The target was a putative transcriptional regulator from Alphaproteobacteria.

Target sequence: MTKLNALKKKLLKRPDVRTEYVSLADEFSIAEALIRARAEADMTQEQVAERMQTSQSYVAKLESGRVSPSMKALQRYAAATGARLKISLEHAASQ

Starting nanobody, numbered sequentially along its chain: QLQLVESGGGLVQAGGSLRLSCTASGSTSRMGWFRQGPGKEREFVAGISVSDGKSYYVDSVKGRFTISRDNAKNTLYLQMNSLKSEDTAVYYCAANPAGGGSSEIHWGKGTRVTVSS

Every structure and outcome here reflects how a predictive model saw the interface, and none was measured at the bench.

The first step mutated the binder's tyrosine 56 to leucine. The tyrosine had hydrogen-bonded to the target's Glu32 and lain along a helix, against Glu32, Ile35, Arg36 and Ala39. The variant ranked far worse, so the starting design remained the template, the best design so far and the base for further mutations. No reliable binding pose emerged, probably because leucine, although hydrophobic, has neither a broad ring nor a hydrogen-bonding side chain.

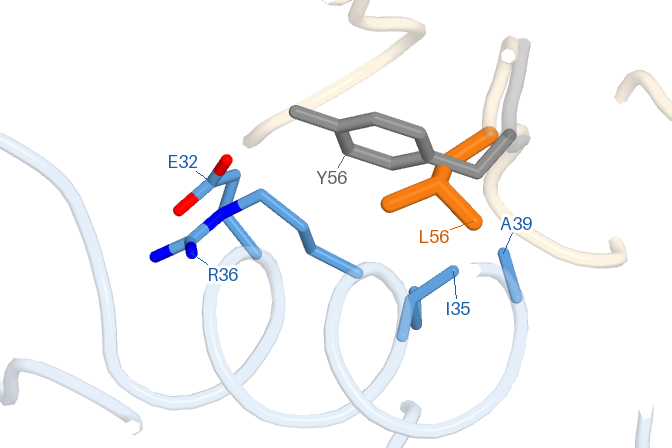
Tyrosine 56 to leucine, with the old side chain in gray, the new one in orange, and target residues Glu32, Ile35, Arg36 and Ala39 in blue. Throughout, dashed lines are the polar contacts of just the one model drawn; only those that persist from model to model count as bonds in the text.

The second step changed tyrosine 56 to aspartate, replacing the same ring and its bond to the target's Glu32. This was a much poorer predicted binder than the template, and its placement was uncertain. Aspartate is short, and it would likely have brought a negative charge close to that glutamate.

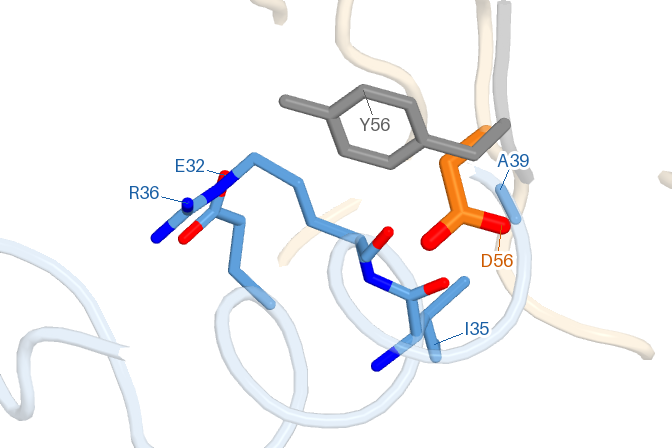
Tyrosine 56 to aspartate, overlaid on the template's pose beside target residues Glu32, Ile35, Arg36 and Ala39.

Next came isoleucine 105 to alanine, at a binder position that had rested against Glu27 and Phe28 in a target loop. The design fell far below the template and had no dependable pose. A lone methyl group presumably could not replace isoleucine's hydrophobic contact with the loop.

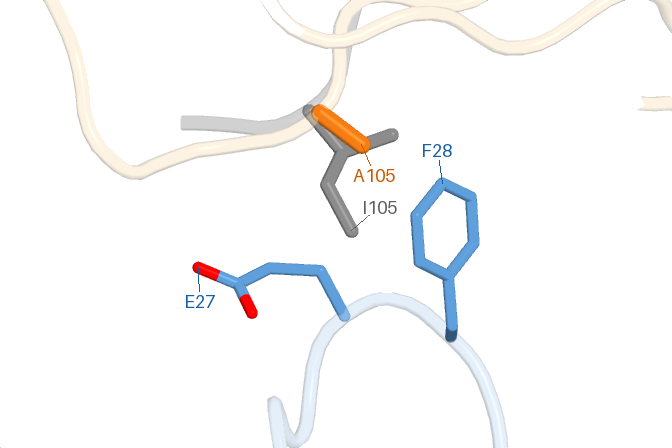
Isoleucine 105 to alanine, overlaid on the template's pose near target residues Glu27 and Phe28.

The fourth step combined arginine 30 to glycine, serine 103 to glutamine and glutamate 104 to lysine. Arg30 had formed a salt bridge with the target's Glu32 and touched its Phe28 and like-charged Arg36. Ser103 had hydrogen-bonded to the target's Glu90, while Glu104 had no consistent partner. The combination ranked far worse and could not be placed reliably. Losing the arginine's contacts may have mattered, but the three effects could not be separated.

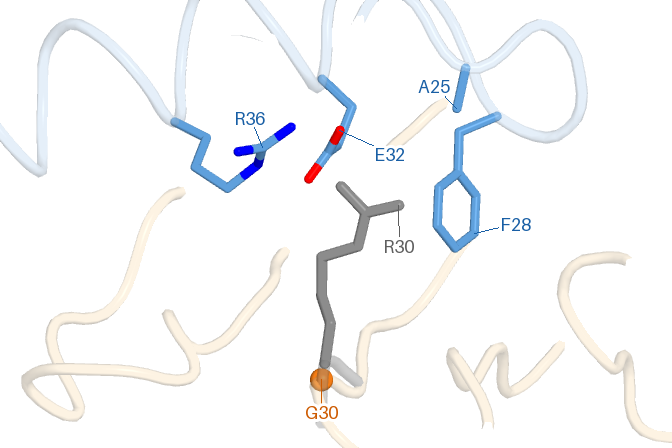
Arginine 30 to glycine, overlaid on the template's pose with target residues Ala25, Phe28, Glu32 and Arg36.

The fifth step mutated serine 103 to glycine, glutamate 104 to tyrosine and isoleucine 105 to serine. This stretch had met the target's Glu90 through Ser103, and its Glu27 and Phe28 through Ile105. The variant ranked better and became the template.

The pose shifted, and the new Tyr104 lay against the target's Glu32 and hydrogen-bonded to it. Gly103 only grazed the target's Phe28, which also lost its packing with the binder's Arg30 and Ala94, and Ser105 had no lasting contact. Replacing an acid with an aromatic hydrogen-bond donor plausibly suited this acidic patch, though the credit belonged to the three mutations together. In this new setting, Ile105 was dispensable.

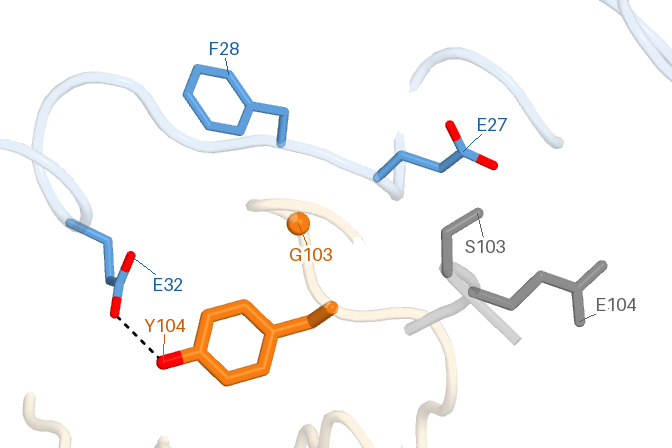
Serine 103 to glycine and glutamate 104 to tyrosine, with target residues Glu27, Phe28 and Glu32.

The sixth step brought together arginine 30 to phenylalanine, serine 55 to glycine and tyrosine 56 to arginine. Arg30 had contacted the target's Glu32 and Arg36, Ser55 had brushed its Ala39, and Tyr56 had kept its place on the helix. The result was a far poorer predicted binder, with no trustworthy pose. An arginine at 56 might have been repelled by the target's Arg36, although either accompanying mutation could have contributed.

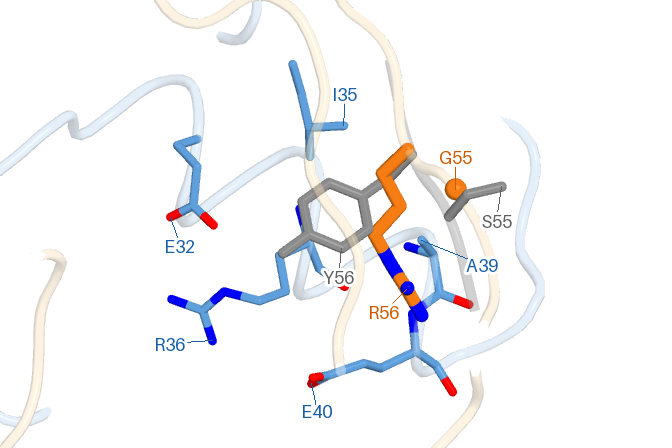
Tyrosine 56 to arginine and serine 55 to glycine, overlaid on the template's pose with target residues Glu32, Ile35, Arg36, Ala39 and Glu40.

The seventh step changed tyrosine 56 to tryptophan, where the tyrosine had bonded to the target's Glu32 and spanned the helix as far as Ala39. This ranked better and was carried forward as the template. Trp56 kept the hydrogen bond and covered the target's Ile35, Arg36 and Ala39. Elsewhere, the binder's Arg30 lost its salt bridge to Glu32, and its Lys54 stopped packing against Ala39. Tryptophan's larger ring probably fitted the helix better while still offering a donor, its ring NH.

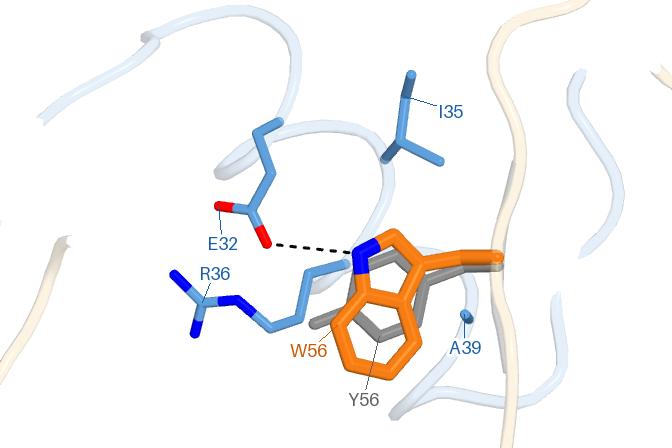
Tyrosine 56 to tryptophan, with target residues Glu32, Ile35, Arg36 and Ala39.

Lysine 54 to arginine followed. The binder's lysine had formed a salt bridge with the target's Asp42 and a hydrogen bond to the backbone of its Ala39. The ranking was about the same, and the template kept lysine. Arg54 preserved the salt bridge, leaned on the target's Ala39 and Glu40, and bonded to the Glu40 backbone, suggesting that either long, positive side chain could serve.

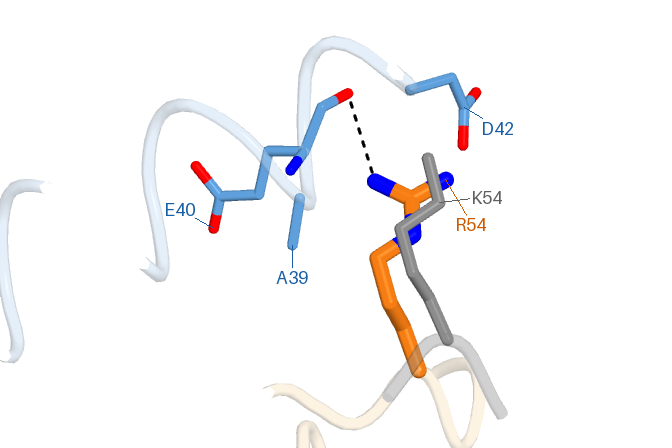
Lysine 54 to arginine, with target residues Ala39, Glu40 and Asp42.

The ninth step mutated serine 51 to lysine, at a binder position with no regular target contact. Predicted binding was essentially unchanged, and the mutation was not kept. The lysine found no steady partner either, which likely explained the tie, although the binder's Lys54 regained its packing against the target's Ala39.

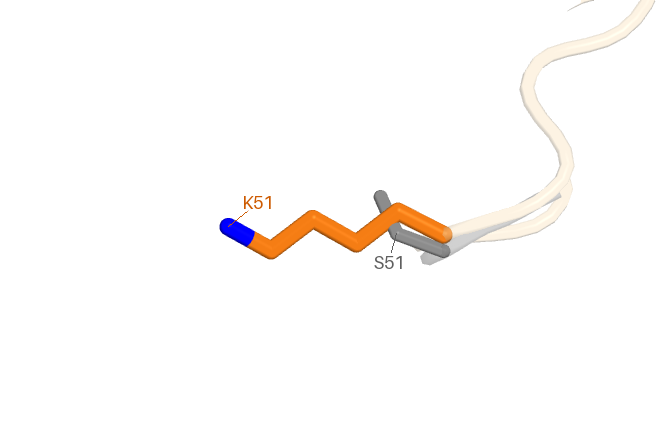
Serine 51 to lysine, with no target residue near enough to be drawn.

The tenth step changed tryptophan 56 to glutamate. The tryptophan had bonded to the target's Glu32 and covered its Ile35, Arg36 and Ala39. This variant ranked far worse than the template and lacked a credible pose. As with aspartate, the likely trouble was a lost ring together with an acid facing another acid.

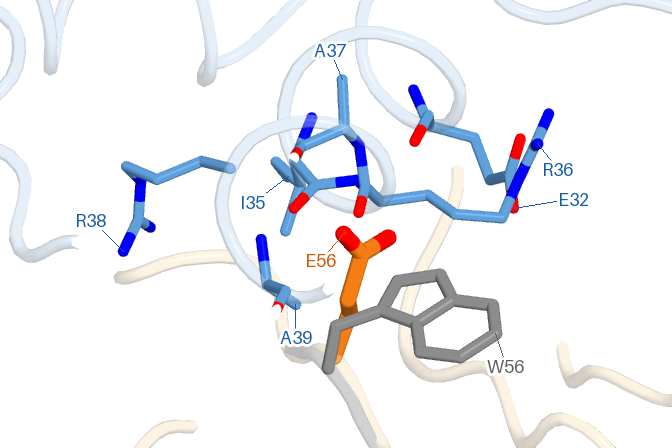
Tryptophan 56 to glutamate, overlaid on the template's pose with target residues Glu32, Ile35, Arg36 and Ala39.

The next step joined tryptophan 56 to valine, tyrosine 104 to phenylalanine and serine 105 to asparagine. Trp56 had lain on the target helix, Tyr104 had bonded to the target's Glu32 and, backbone to backbone, to its Glu27, and Ser105 had just reached Glu27. The design was a much poorer predicted binder, and its pose was unresolved. Neither valine nor phenylalanine could donate a side-chain hydrogen bond to Glu32, a plausible cause that this step did not isolate.

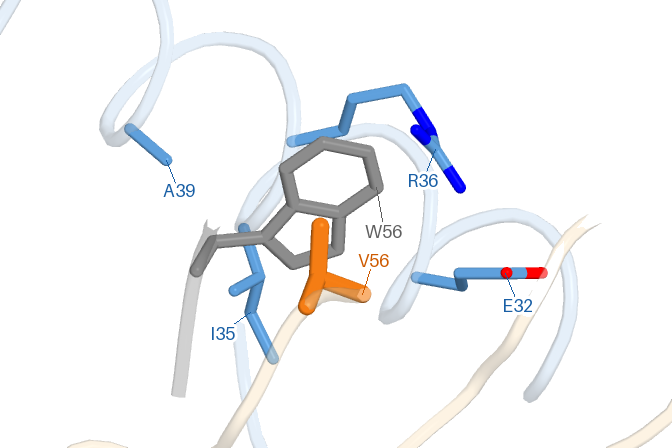
Tryptophan 56 to valine, with target residues Glu32, Ile35, Arg36 and Ala39.

The twelfth step mutated serine 55 to threonine, tryptophan 56 to tyrosine and tyrosine 104 to lysine. Ser55 had lightly touched the target's Ala39, and both aromatic residues had bonded to its Glu32. The variant ranked far below the template, with no convincing placement. Because tyrosine had served at 56 earlier, suspicion fell mainly on the loss of Tyr104, although Thr55 could not be excluded.

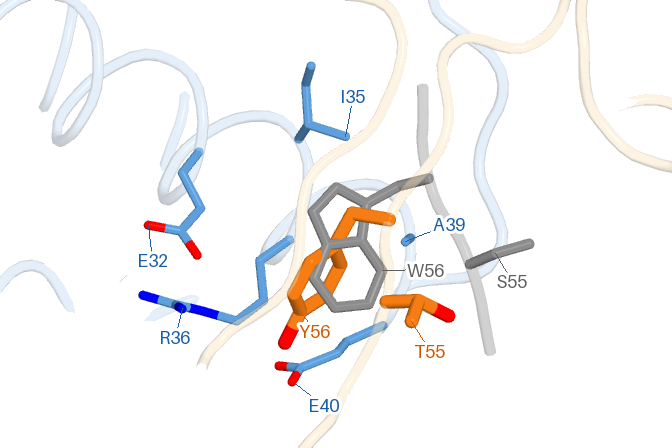
Tryptophan 56 to tyrosine and serine 55 to threonine, with target residues Glu32, Ile35, Arg36, Ala39 and Glu40.

Tyrosine 104 to threonine was then made alone, replacing the binder residue that had linked the target's Glu27 and Glu32. It ranked far worse and gave no reliable pose, showing that this template depended on Tyr104. Threonine also carries a hydroxyl, but was probably too short to reach Glu32 and had no ring to lay against it.

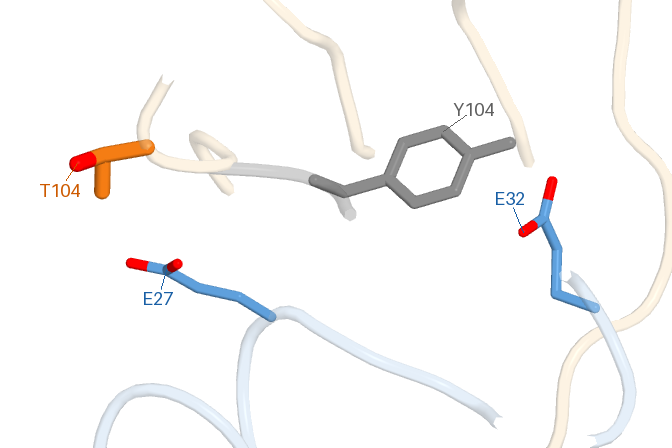
Tyrosine 104 to threonine, overlaid on the template's pose near target residues Glu27 and Glu32.

The fourteenth step changed tryptophan 56 to glutamine, exchanging the ring that had covered the target helix and bonded to its Glu32. A far poorer predicted binder resulted, its position on the target uncertain. Glutamine can donate a hydrogen bond, so a donor on a flexible chain was apparently not enough.

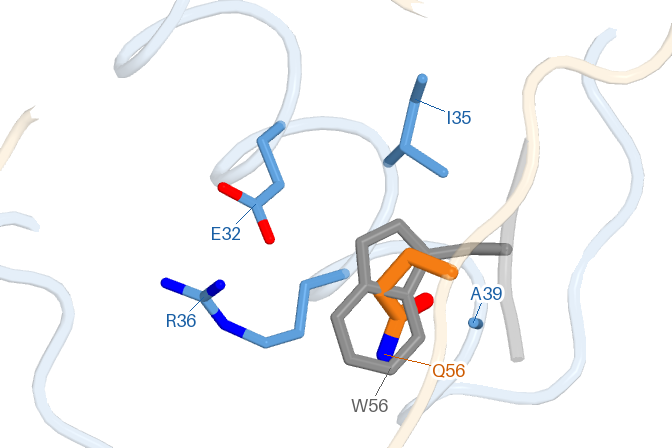
Tryptophan 56 to glutamine, with target residues Glu32, Ile35, Arg36 and Ala39.

Tryptophan 56 to threonine came next, at the same site over the target's Ile35, Arg36 and Ala39. The template outranked it by a wide margin. No dependable pose was found, and the small, branched side chain likely left much of that surface uncovered.

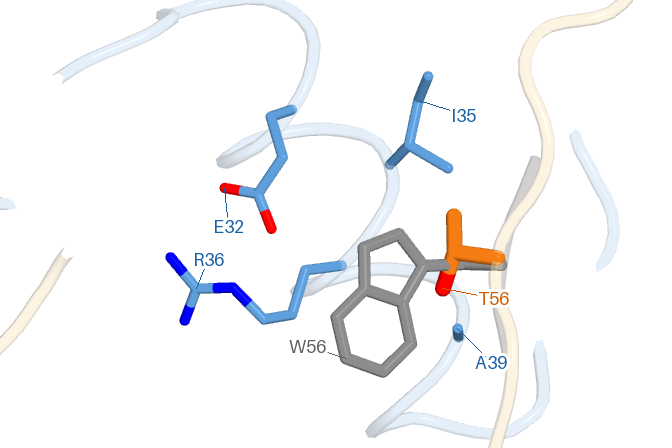
Tryptophan 56 to threonine, overlaid on the template's pose with target residues Glu32, Ile35, Arg36 and Ala39.

The sixteenth step combined arginine 30 to phenylalanine, glycine 103 to glutamate and tyrosine 104 to phenylalanine. Arg30 had rested against the target's Arg36, Gly103 had skimmed its Glu27 and Phe28, and Tyr104 had bonded to its Glu27 and Glu32. This design ranked far worse and could not be positioned with confidence. Any relief from separating two arginines may have been outweighed by losing the tyrosine hydroxyl or adding an acid near Glu27.

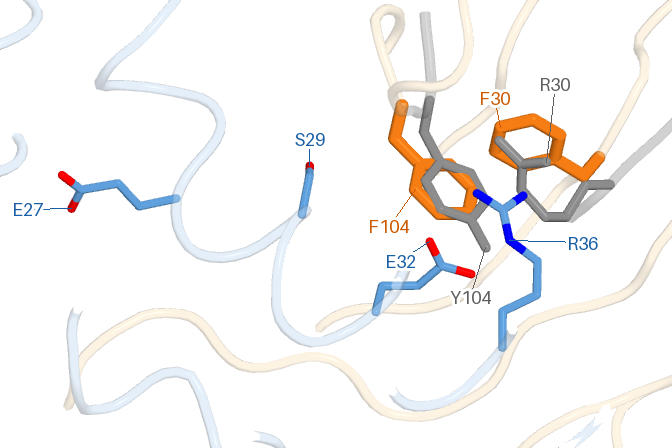
Tyrosine 104 to phenylalanine and arginine 30 to phenylalanine, with target residues Glu27, Ser29, Glu32 and Arg36.

The seventeenth step mutated tryptophan 56 to histidine. The tryptophan's contacts had run from the target's Glu32 to its Ala39. The variant was a much poorer predicted binder than the template. His56 still hydrogen-bonded to Glu32 and lay against Glu32, Ile35 and Arg36, but no longer packed against Ala39. This suggested that ring size mattered even when the hydrogen bond survived.

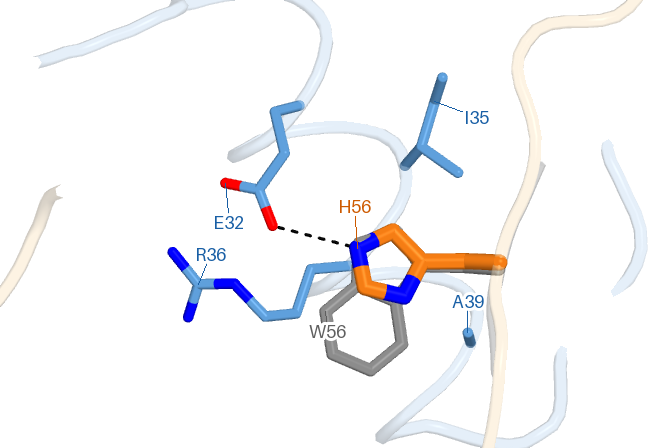
Tryptophan 56 to histidine, with target residues Glu32, Ile35, Arg36 and Ala39.

The eighteenth step changed serine 105 to lysine, where the serine had made only glancing contact with the target's Glu27. The variant ranked better and became the template. Lys105 also only grazed Glu27, while the binder's Lys54 regained packing against the target's Ala39, and the binder's Lys62 no longer sat near the target's like-charged Arg38. A positive charge may have suited the acidic loop, but the direct contacts did not explain the gain.

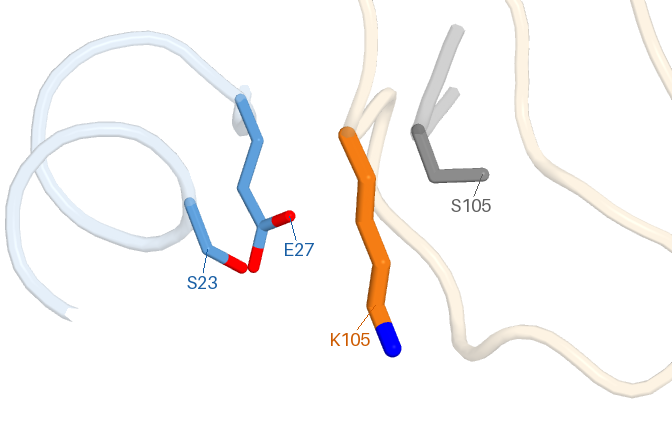
Serine 105 to lysine, with target residues Ser23 and Glu27.

That design was the best overall, differing from the start by Trp56, Gly103, Tyr104 and Lys105. It ranked far better than the starting nanobody, and its interface was predicted with moderate confidence.

Final sequence: QLQLVESGGGLVQAGGSLRLSCTASGSTSRMGWFRQGPGKEREFVAGISVSDGKSWYVDSVKGRFTISRDNAKNTLYLQMNSLKSEDTAVYYCAANPAGGGSGYKHWGKGTRVTVSS

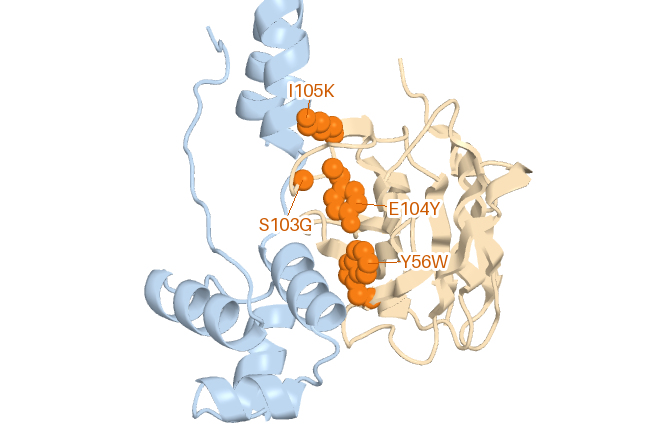
The whole final complex, with the target in pale blue, the binder in pale orange, and side chains that differ from the start as orange spheres.

Against this target, the predictions favored aromatic hydrogen-bond donors at binder positions 56 and 104, both directed at the target's Glu32. Position 56 needed a large ring over the target's Ile35, Arg36 and Ala39, with tryptophan ahead of tyrosine, and position 104 did best with tyrosine. Lysine and arginine served about equally at 54, opposite the target's Asp42, and lysine outranked serine at 105. The binder's Phe44 and Val58 against the target's Ile35, Ser102 against its Phe28 and Trp107 against its Asp26 were among the supporting contacts, but were never varied. The predictions argued against smaller, non-aromatic or acidic side chains at 56, against giving up Tyr104, and against trimming Ile105 on its own in the starting pose.